# Design review of a minibinder against an NDxxF motif lipoprotein

The target is the NDxxF motif lipoprotein of Alkalicoccobacillus gibsonii.

Target sequence: MKKWWVSLAVGIAVLTGCNQETIEDAEAEDIEIIDLEDVEIPDTVFESDKEDEVISEDEMKESLATYLDTYGELSDIQFELMERMYEESGKEEKDLMKQVNRQLKKNDDHFSDYIDENTLPDGYEVDTVRTYSYISSSNEFMIEEMEDWTAVFNIPDNVSGREQAKIEEFLDEKGIETTAFK

Starting binder: MMTEEERERVIALIERLIREVRKRPRVPPALLGGLRALLAAAKEDLADSAEELREGAEKLVDFFDPDLIPIIRQ

Modelled complex:
Amino acid sequence: MKKWWVSLAVGIAVLTGCNQETIEDAEAEDIEIIDLEDVEIPDTVFESDKEDEVISEDEMKESLATYLDTYGELSDIQFELMERMYEESGKEEKDLMKQVNRQLKKNDDHFSDYIDENTLPDGYEVDTVRTYSYISSSNEFMIEEMEDWTAVFNIPDNVSGREQAKIEEFLDEKGIETTAFK
Amino acid sequence: MMTEEERERVIALIERLIREVRKRPRVPPALLGGLRALLAAAKEDLADSAEELREGAEKLVDFFDPDLIPIIRQ
């Protein structure tokens, strides 16, 4: 998780509860834009050569953690590139974004194959599919929004905060720790 | 039809929404991505009207973080 400081110069009377909190006089100076030379996109994503097996609970937990940690790392890079591209958007930035998006899709496709080609342990199938569906639909929607802003009018139902909350509850119940969602 | 003044106002609105969303401990990536897409559209003059951009922002916020709706409607 990237640490960004927002220093708020709070002073003044608040008349509406939603939009008068501060004059945003410190906001631009507290936000760091990533240097492109610091971008390190993972070469590897979730991988498994298992087919037609019954996956043990311990392995399923590890597979979920690996999938989610990989997503989290790639998503953090995607976010940082988006921050930079808002200020400037050259060929190098666009090429890096395409690379991140390719790795996000590869991670999703590999995990999809894994859960489709094997038998998941009892108590995992519904929530593992929910986790994959939420992540893959979020990734696809993000890419669509970047290509065509009118995609914001067609939000997939399964990317809601309620879906994320169900996934976090599942991970907590199973004791699965991940850097995603932080 | 979007005037320069209207465009500047919707840019300020979207920038404010992005700042408020970033204060949340857990930000859905698609919410932030959508707000940034709207911001880019406003700056590049791609939308037919400022109202269209406001409607897009309202759609995102209502779906992901409805507590922020009052910011849009003032």
């Amino acid at each position: 998780m990237k640490k960004w400081w927002v220093s708020l110069a709070v002073g003044i009377a608040v008349l509406t509860g939603c939009n008068q909190e501060t004059i945003e006089d410190a906001e631009a100076e507290d936000i760091e834009i990533i240097d492109l030379e610091d971008v390190e996109i993972p070469d590897t994503v979730f991988e498994s050569d298992k087919e037609d097996e019954v996956i043990s609970e311990d392995e399923m937990k590890e597979s979920l953690a690996t999938y989610l940690d990989t997503y989290g790392e790639l998503s953090d890079i995607q976010f940082e590139l988006m921050e930079r591209m808002y200020e400037e958007s050259g060929k190098e930035e666009k090429d890096l974004m395409k690379q991140v998006n390719r790795q996000l899709k590869k991670n999703d496709d590999h995990f999809s194959d894994y859960i489709d080609e094997n038998t998941l342990p009892d108590g995992y199938e519904v929530d593992t599919v929910r986790t994959y569906s939420y992540i893959s639909s979020s990734n696809e929607f993000m890419i669509e929004e970047m290509e065509d802003w009118t995609a914001v009018f067609n939000i997939p139902d399964n990317v809601s905060g309620r879906e994320q909350a169900k996934i976090e509850e599942f991970l907590d119940e199973k004791g699965i720790e991940t850097t995603a969602f932080k | 039809m979007m005037t320069e003044e209207e465009r500047e106002r919707v840019i300020a609105l979207i920038e404010r929404l992005i700042r408020e969303v970033r204060k949340r401990p857990r930000v859905p990536p698609a919410l932030l991505g959508g707000l940034r897409a709207l911001l880019a559209a406003a700056k590049e003059d791609l939308a037919d009207s400022a109202e269209e951009l406001r409607e897009g922002a309202e759609k995102l916020v209502d779906f992901f973080d409805p507590d922020l709706i009052p910011i849009i409607r003032q």

All structures and binding effects described here are computed predictions rather than laboratory measurements.

## Alanine 37 to glutamine, lysine 43 to glutamate

If you make these replacements in the starting binder, predicted binding goes down. In binder helix 2, Gln37 trades alanine's contact with target Trp149 for Met146, while Glu43 keeps the hydrogen bond to target Tyr86 but not lysine's packing. Poorer contact with these rings may explain the loss.

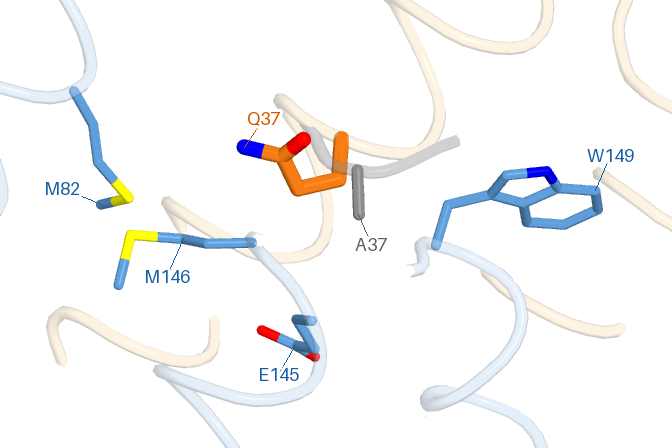
Alanine 37 to glutamine, with the old side chain gray, the new one orange, and target residues including Met146 and Trp149 blue. The close-ups each come from a single predicted structure, whose polar contacts are dashed; a bond that most other predictions lack is treated as absent in the text.

## Arginine 26 to glycine, proline 29 to valine, glycine 33 to alanine, glutamine 74 to serine

Consider this mutant, which is predicted to worsen binding. The binder shifts, and its loop residue 26 exchanges a salt bridge to target Glu168 for a backbone hydrogen bond to Lys182. Binder Val29 meets target Ser75, and Ala33 meets target Met82 and Met142, apparently without compensating. Binder residue 74 makes no lasting contact either way.

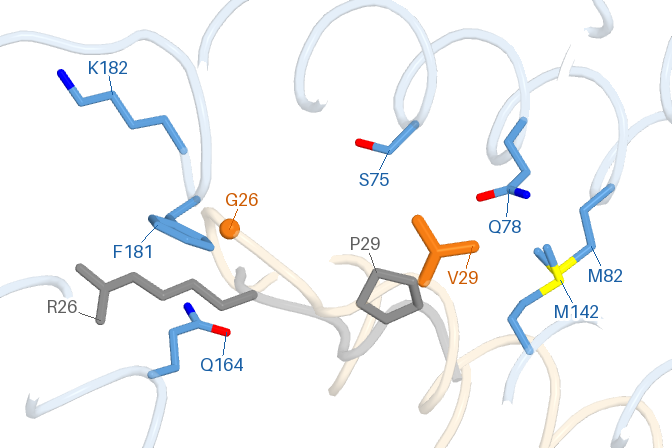
Proline 29 to valine and arginine 26 to glycine, with target Ser75 and Lys182.

## Arginine 22 to glutamate, leucine 39 to asparagine, lysine 43 to leucine, leucine 60 to arginine

The predicted effect is strongly unfavorable, and the complex cannot be modelled reliably. Charge is a plausible cause: binder Glu22 could repel target Glu83, formerly a salt-bridge partner, and Arg60 is charged where leucine lay against target Val152.

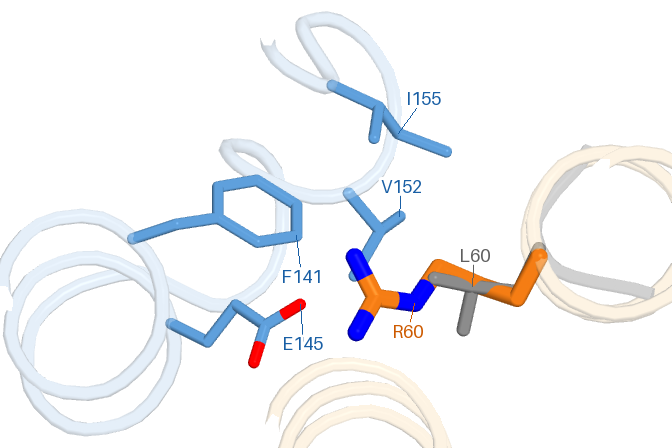
Leucine 60 to arginine, overlaid on the lead's pose near target Phe141 and Val152.

## Glutamate 15 to histidine, glycine 56 to aspartate, lysine 59 to leucine, phenylalanine 63 to tyrosine

This mutant is expected to bind the target far worse. Its placement is uncertain, so contacts cannot explain why, though Asp56 in binder helix 3 would bring charge near the target's hydrophobic Val152 and Phe153.

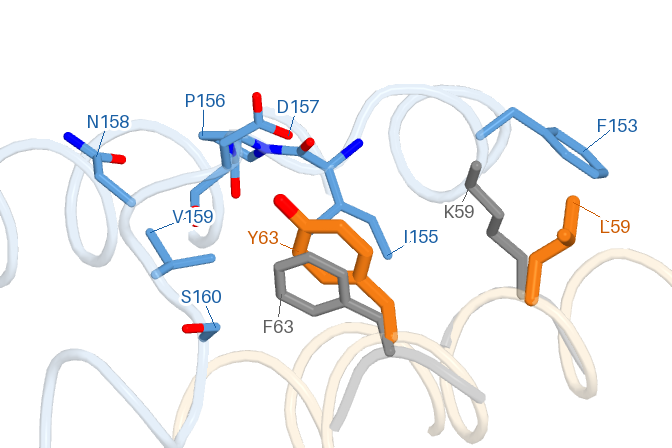
Phenylalanine 63 to tyrosine and lysine 59 to leucine, overlaid on the lead's pose near target Phe153 and Ile155.

## Proline 28 to tyrosine, proline 29 to tyrosine, arginine 36 to phenylalanine, glutamate 52 to phenylalanine

Calculations indicate that these replacements strongly disfavor complex formation, and no dependable arrangement emerges. Binder Phe36 cannot keep arginine's salt bridge to target Glu83, and removing both prolines may loosen the entry to helix 2.

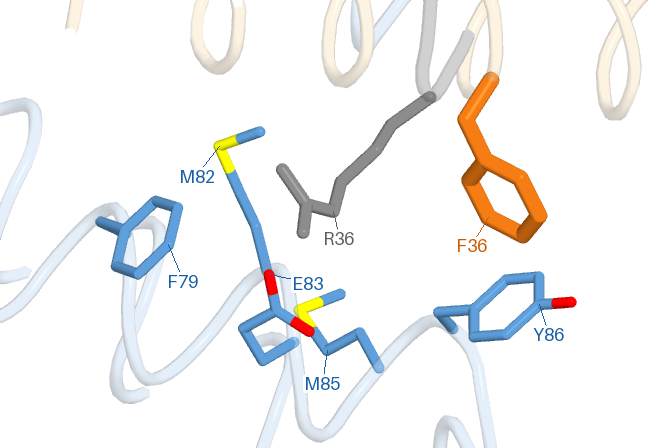
Arginine 36 to phenylalanine, overlaid on the lead's pose near target Met82 and Glu83.

## Arginine 26 to tyrosine, lysine 43 to glutamate, lysine 59 to leucine, phenylalanine 63 to methionine

If you make these replacements, predicted binding goes up, and this mutant becomes the current lead. Binder Tyr26 gives up the salt bridge to target Glu168 and lies against Gln164, Phe181 and Lys182. Glu43 retains the hydrogen bond to target Tyr86, and Leu59 offers target Phe153 an uncharged partner. With flexible methionine at 63, the binder gains a backbone hydrogen bond to target Gly161. No replacement can be credited alone.

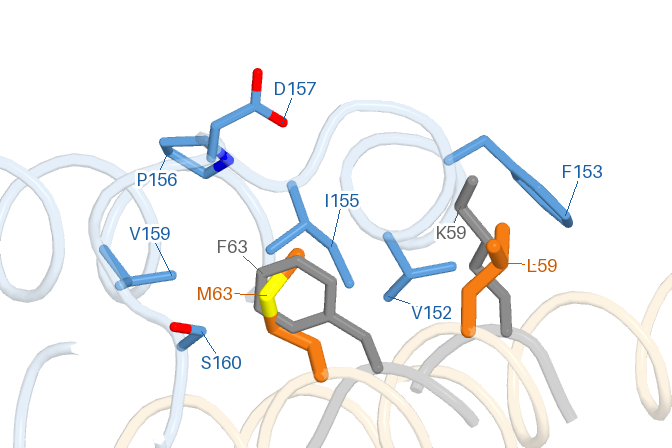
Phenylalanine 63 to methionine and lysine 59 to leucine, with target Phe153, Ile155 and Val159.

## Proline 29 to valine, glycine 33 to alanine

Consider this pair, which greatly worsens predicted binding. Binder Val29 only grazes the target, as proline did. Ala33 presses against target Met82 and Met142, while neighboring Gly34 loses its backbone hydrogen bond to target Glu145. Even a methyl group may keep helix 2 from seating closely.

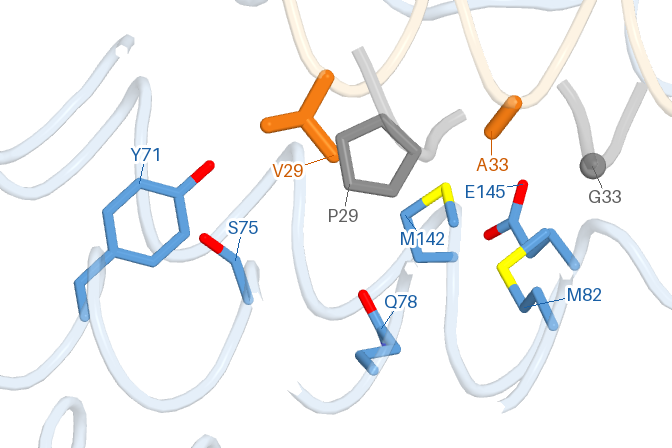
Proline 29 to valine and glycine 33 to alanine, with target Met82, Met142 and Glu145.

## Arginine 36 to valine, leucine 38 to tryptophan, alanine 41 to glutamine, glutamate 52 to phenylalanine

The computed effect is strongly unfavorable, with no trustworthy model of the complex. Valine cannot form a salt bridge with target Glu83. Binder positions 38, 41 and 52 all border target Trp149, so enlarging them together probably crowds its ring.

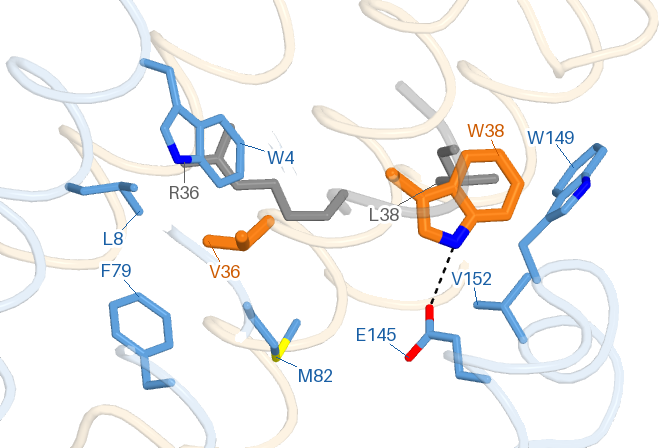
Arginine 36 to valine and leucine 38 to tryptophan, with target Met82, Trp149 and Val152.

## Arginine 22 to glutamine, leucine 38 to phenylalanine, glutamate 43 to serine, leucine 46 to aspartate

This mutant is predicted to bind far worse, and its position is unresolved. Binder Gln22 lacks the charge that paired with target Glu83, Ser43 may fall short of target Tyr86, and the other replacements bring bulk and charge near target Trp149.

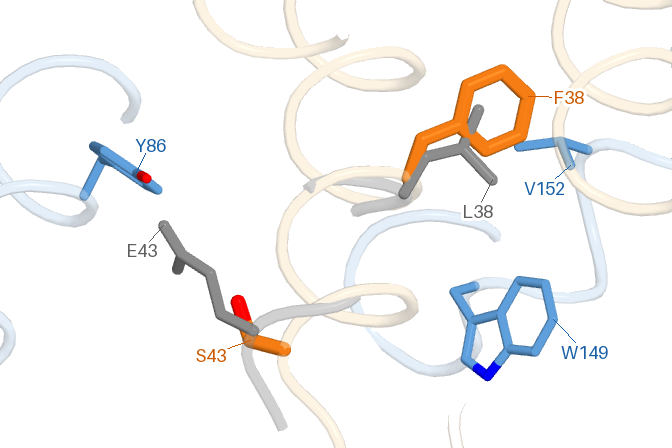
Leucine 38 to phenylalanine and glutamate 43 to serine, overlaid on the lead's pose near target Tyr86 and Trp149.

## Tyrosine 26 to glycine, alanine 37 to glutamine

Calculations indicate that this pair strongly disfavors complex formation. Without its ring, binder residue 26 only brushes target Gln164, Phe181 and Lys182, and adjacent Val27 leaves target Phe79. Binder Gln37 adds contacts, including a hydrogen bond to the backbone of target Trp149, so lost loop packing is the likelier cause.

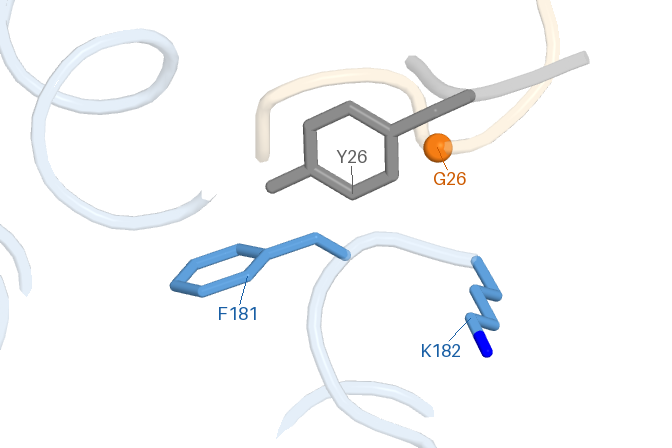
Tyrosine 26 to glycine near target Phe181 and Lys182, with the lead overlaid on the mutant's pose.

## Leucine 32 to arginine, glycine 33 to alanine

If you make these replacements, predicted binding drops sharply. Binder Arg32 keeps leucine's contact with target Phe79 but loses Met82 and Glu83, while Ala33 meets target Met142. The binder shifts, breaking its Arg22 salt bridge and Gly34 hydrogen bond. This largely nonpolar patch probably tolerates charge and bulk poorly.

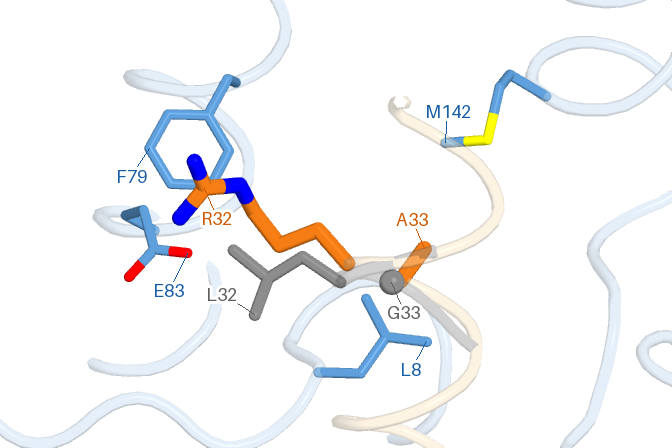
Leucine 32 to arginine and glycine 33 to alanine near target Phe79 and Met142, with the lead overlaid on the mutant's pose.

## Tyrosine 26 to glutamate, glycine 33 to arginine

Consider this mutant, which greatly worsens predicted binding and has no clear docking position. It removes the binder's ring beside target Phe181, and Arg33 probably lacks room against target Met82 and Met142.

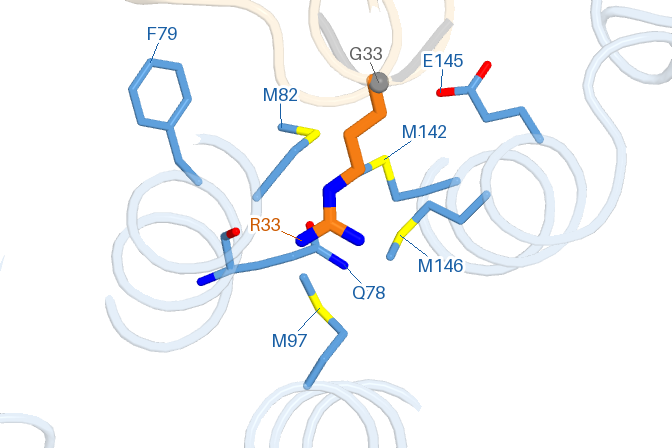
Glycine 33 to arginine, overlaid on the lead's pose near target Met82 and Met142.

## Glycine 33 to isoleucine, alanine 41 to glutamate

The predicted effect is strongly unfavorable, again without a reliable structure. The binder's branched Ile33 may collide with target Met82 and Met142, while Glu41 puts charge where alanine touched target Trp149.

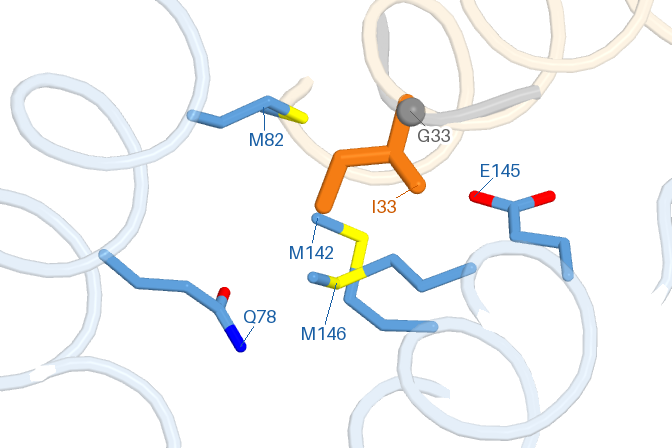
Glycine 33 to isoleucine, overlaid on the lead's pose near target Met82, Met142 and Glu145.

## Glycine 34 to leucine, glutamate 43 to aspartate

This mutant is expected to bind worse. Binder Leu34 reaches a hydrophobic target patch including Phe141, Val152 and Ile155, but loses glycine's hydrogen bond to Glu145. The binder shifts, and both its Leu39 and the shorter Asp43 leave target Tyr86. The new packing apparently cannot offset these losses.

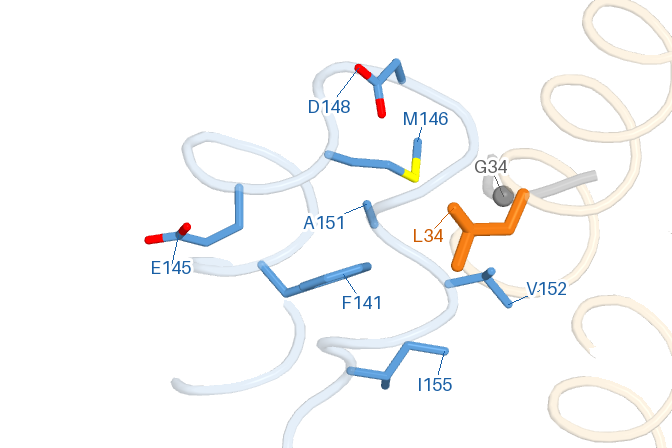
Glycine 34 to leucine, with target Phe141, Glu145 and Val152.

## Glutamate 15 to arginine, methionine 63 to arginine

Calculations indicate that this pair favors complex formation, and both replacements enter the current lead. Binder Arg63 keeps methionine's contacts with target Ile155 and Gly161 and adds hydrogen bonds to the target backbone at Ile155, Pro156 and Val159. Arginine's several donors suit a loop's exposed carbonyls, which likely explains the gain, since Arg15 in binder helix 1 only grazes target Tyr86.

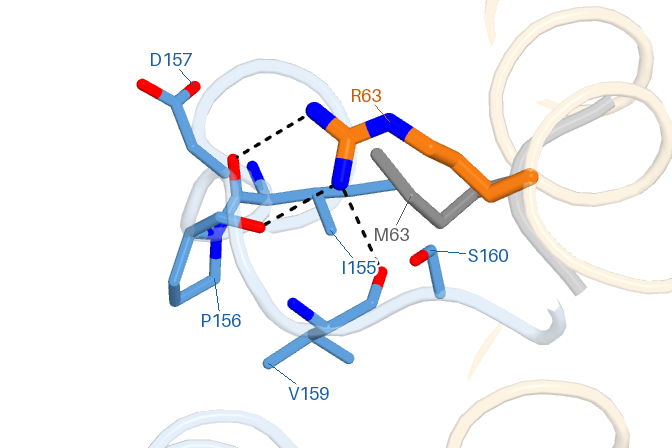
Methionine 63 to arginine, with target Ile155, Pro156 and Val159.

## Alanine 30 to valine, alanine 37 to glutamine

If you make these replacements, predicted binding stays about level, and neither is kept. Binder Val30 reaches beyond target Phe141 to Met142, Ile155 and Val159, and Gln37 beyond target Trp149 to Met146 and Asp148. Losing the binder's Gly34 hydrogen bond may cancel the extra packing.

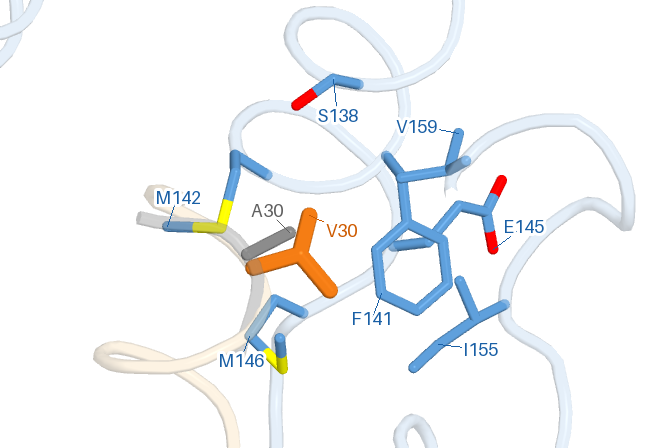
Alanine 30 to valine, with target Phe141, Met142 and Ile155.

## Leucine 32 to valine, glycine 34 to histidine

Consider this pair, which greatly worsens predicted binding. The binder's shorter Val32 loses target Phe79 and Met82. His34 still hydrogen-bonds to target Glu145, but the binder shifts, perhaps to fit the ring, and its Tyr26 leaves target Phe181 and Lys182.

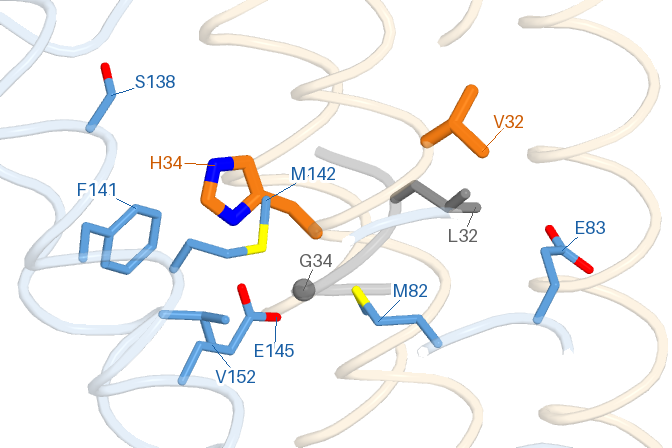
Glycine 34 to histidine and leucine 32 to valine, with target Met82, Phe141 and Glu145.

## Arginine 15 to glutamate, alanine 41 to isoleucine

The predicted effect is unfavorable. Binder residue 15 loses only a glancing contact, and Ile41 still touches target Trp149. Its bulk may drive the accompanying shift, which separates binder Val27, Leu32 and Gly34 from target Phe79, Met82 and Glu145, respectively.

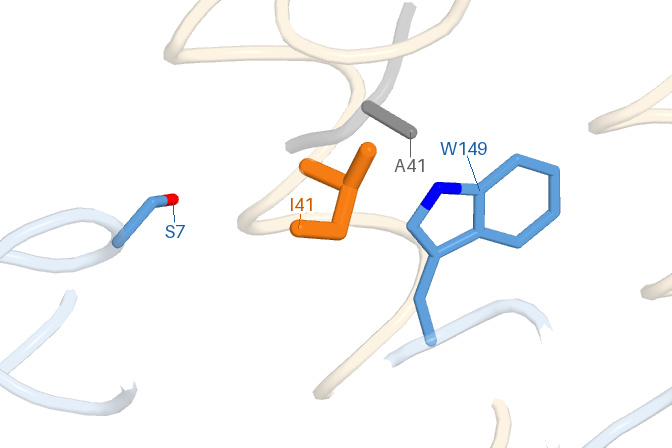
Alanine 41 to isoleucine, with target Ser7 and Trp149.

## The final design and what the target wants

The best design carries Arg15, Tyr26, Glu43, Leu59 and Arg63. Its interface is confidently modelled, and it is predicted to bind far better than the start.

Final binder: MMTEEERERVIALIRRLIREVRKRPYVPPALLGGLRALLAAAEEDLADSAEELREGAELLVDRFDPDLIPIIRQ

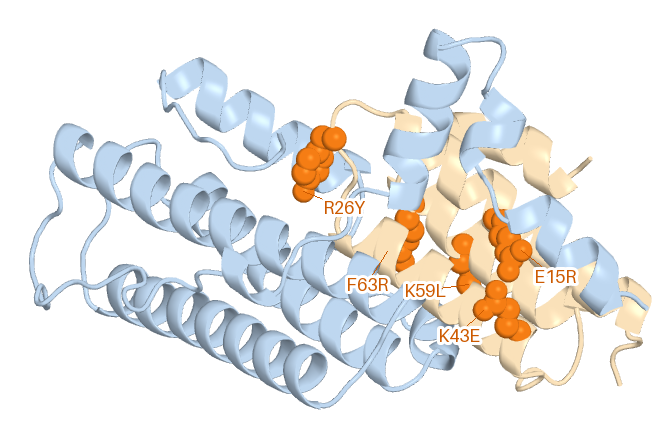
The final complex, with the target pale blue, the binder pale orange and the replaced side chains as orange spheres.

The predictions favor a closely seated binder helix 2, with glycine at 33 and 34 and leucine at 32 against target Phe79 and Met82. Binder Ala37, Leu38 and Ala41 give target Trp149 a compact nonpolar surface, while Leu59 and Leu60 cover target Phe153, Phe141 and Val152.

Around this core, they favor binder arginines at 22 and 36 for target Glu83, an aromatic residue at 26 for target Phe181 and Lys182, and Leu39 plus a long hydrogen-bonding side chain at 43 for target Tyr86. Arginine at 63 suits the backbone of the target's loop.

Because replacements always come in groups, these preferences are inferences. The predictions argue against enlarging binder residues 33 or 34, adding bulk at 38 or 41, removing the ring at 26, or giving up the salt bridges to target Glu83.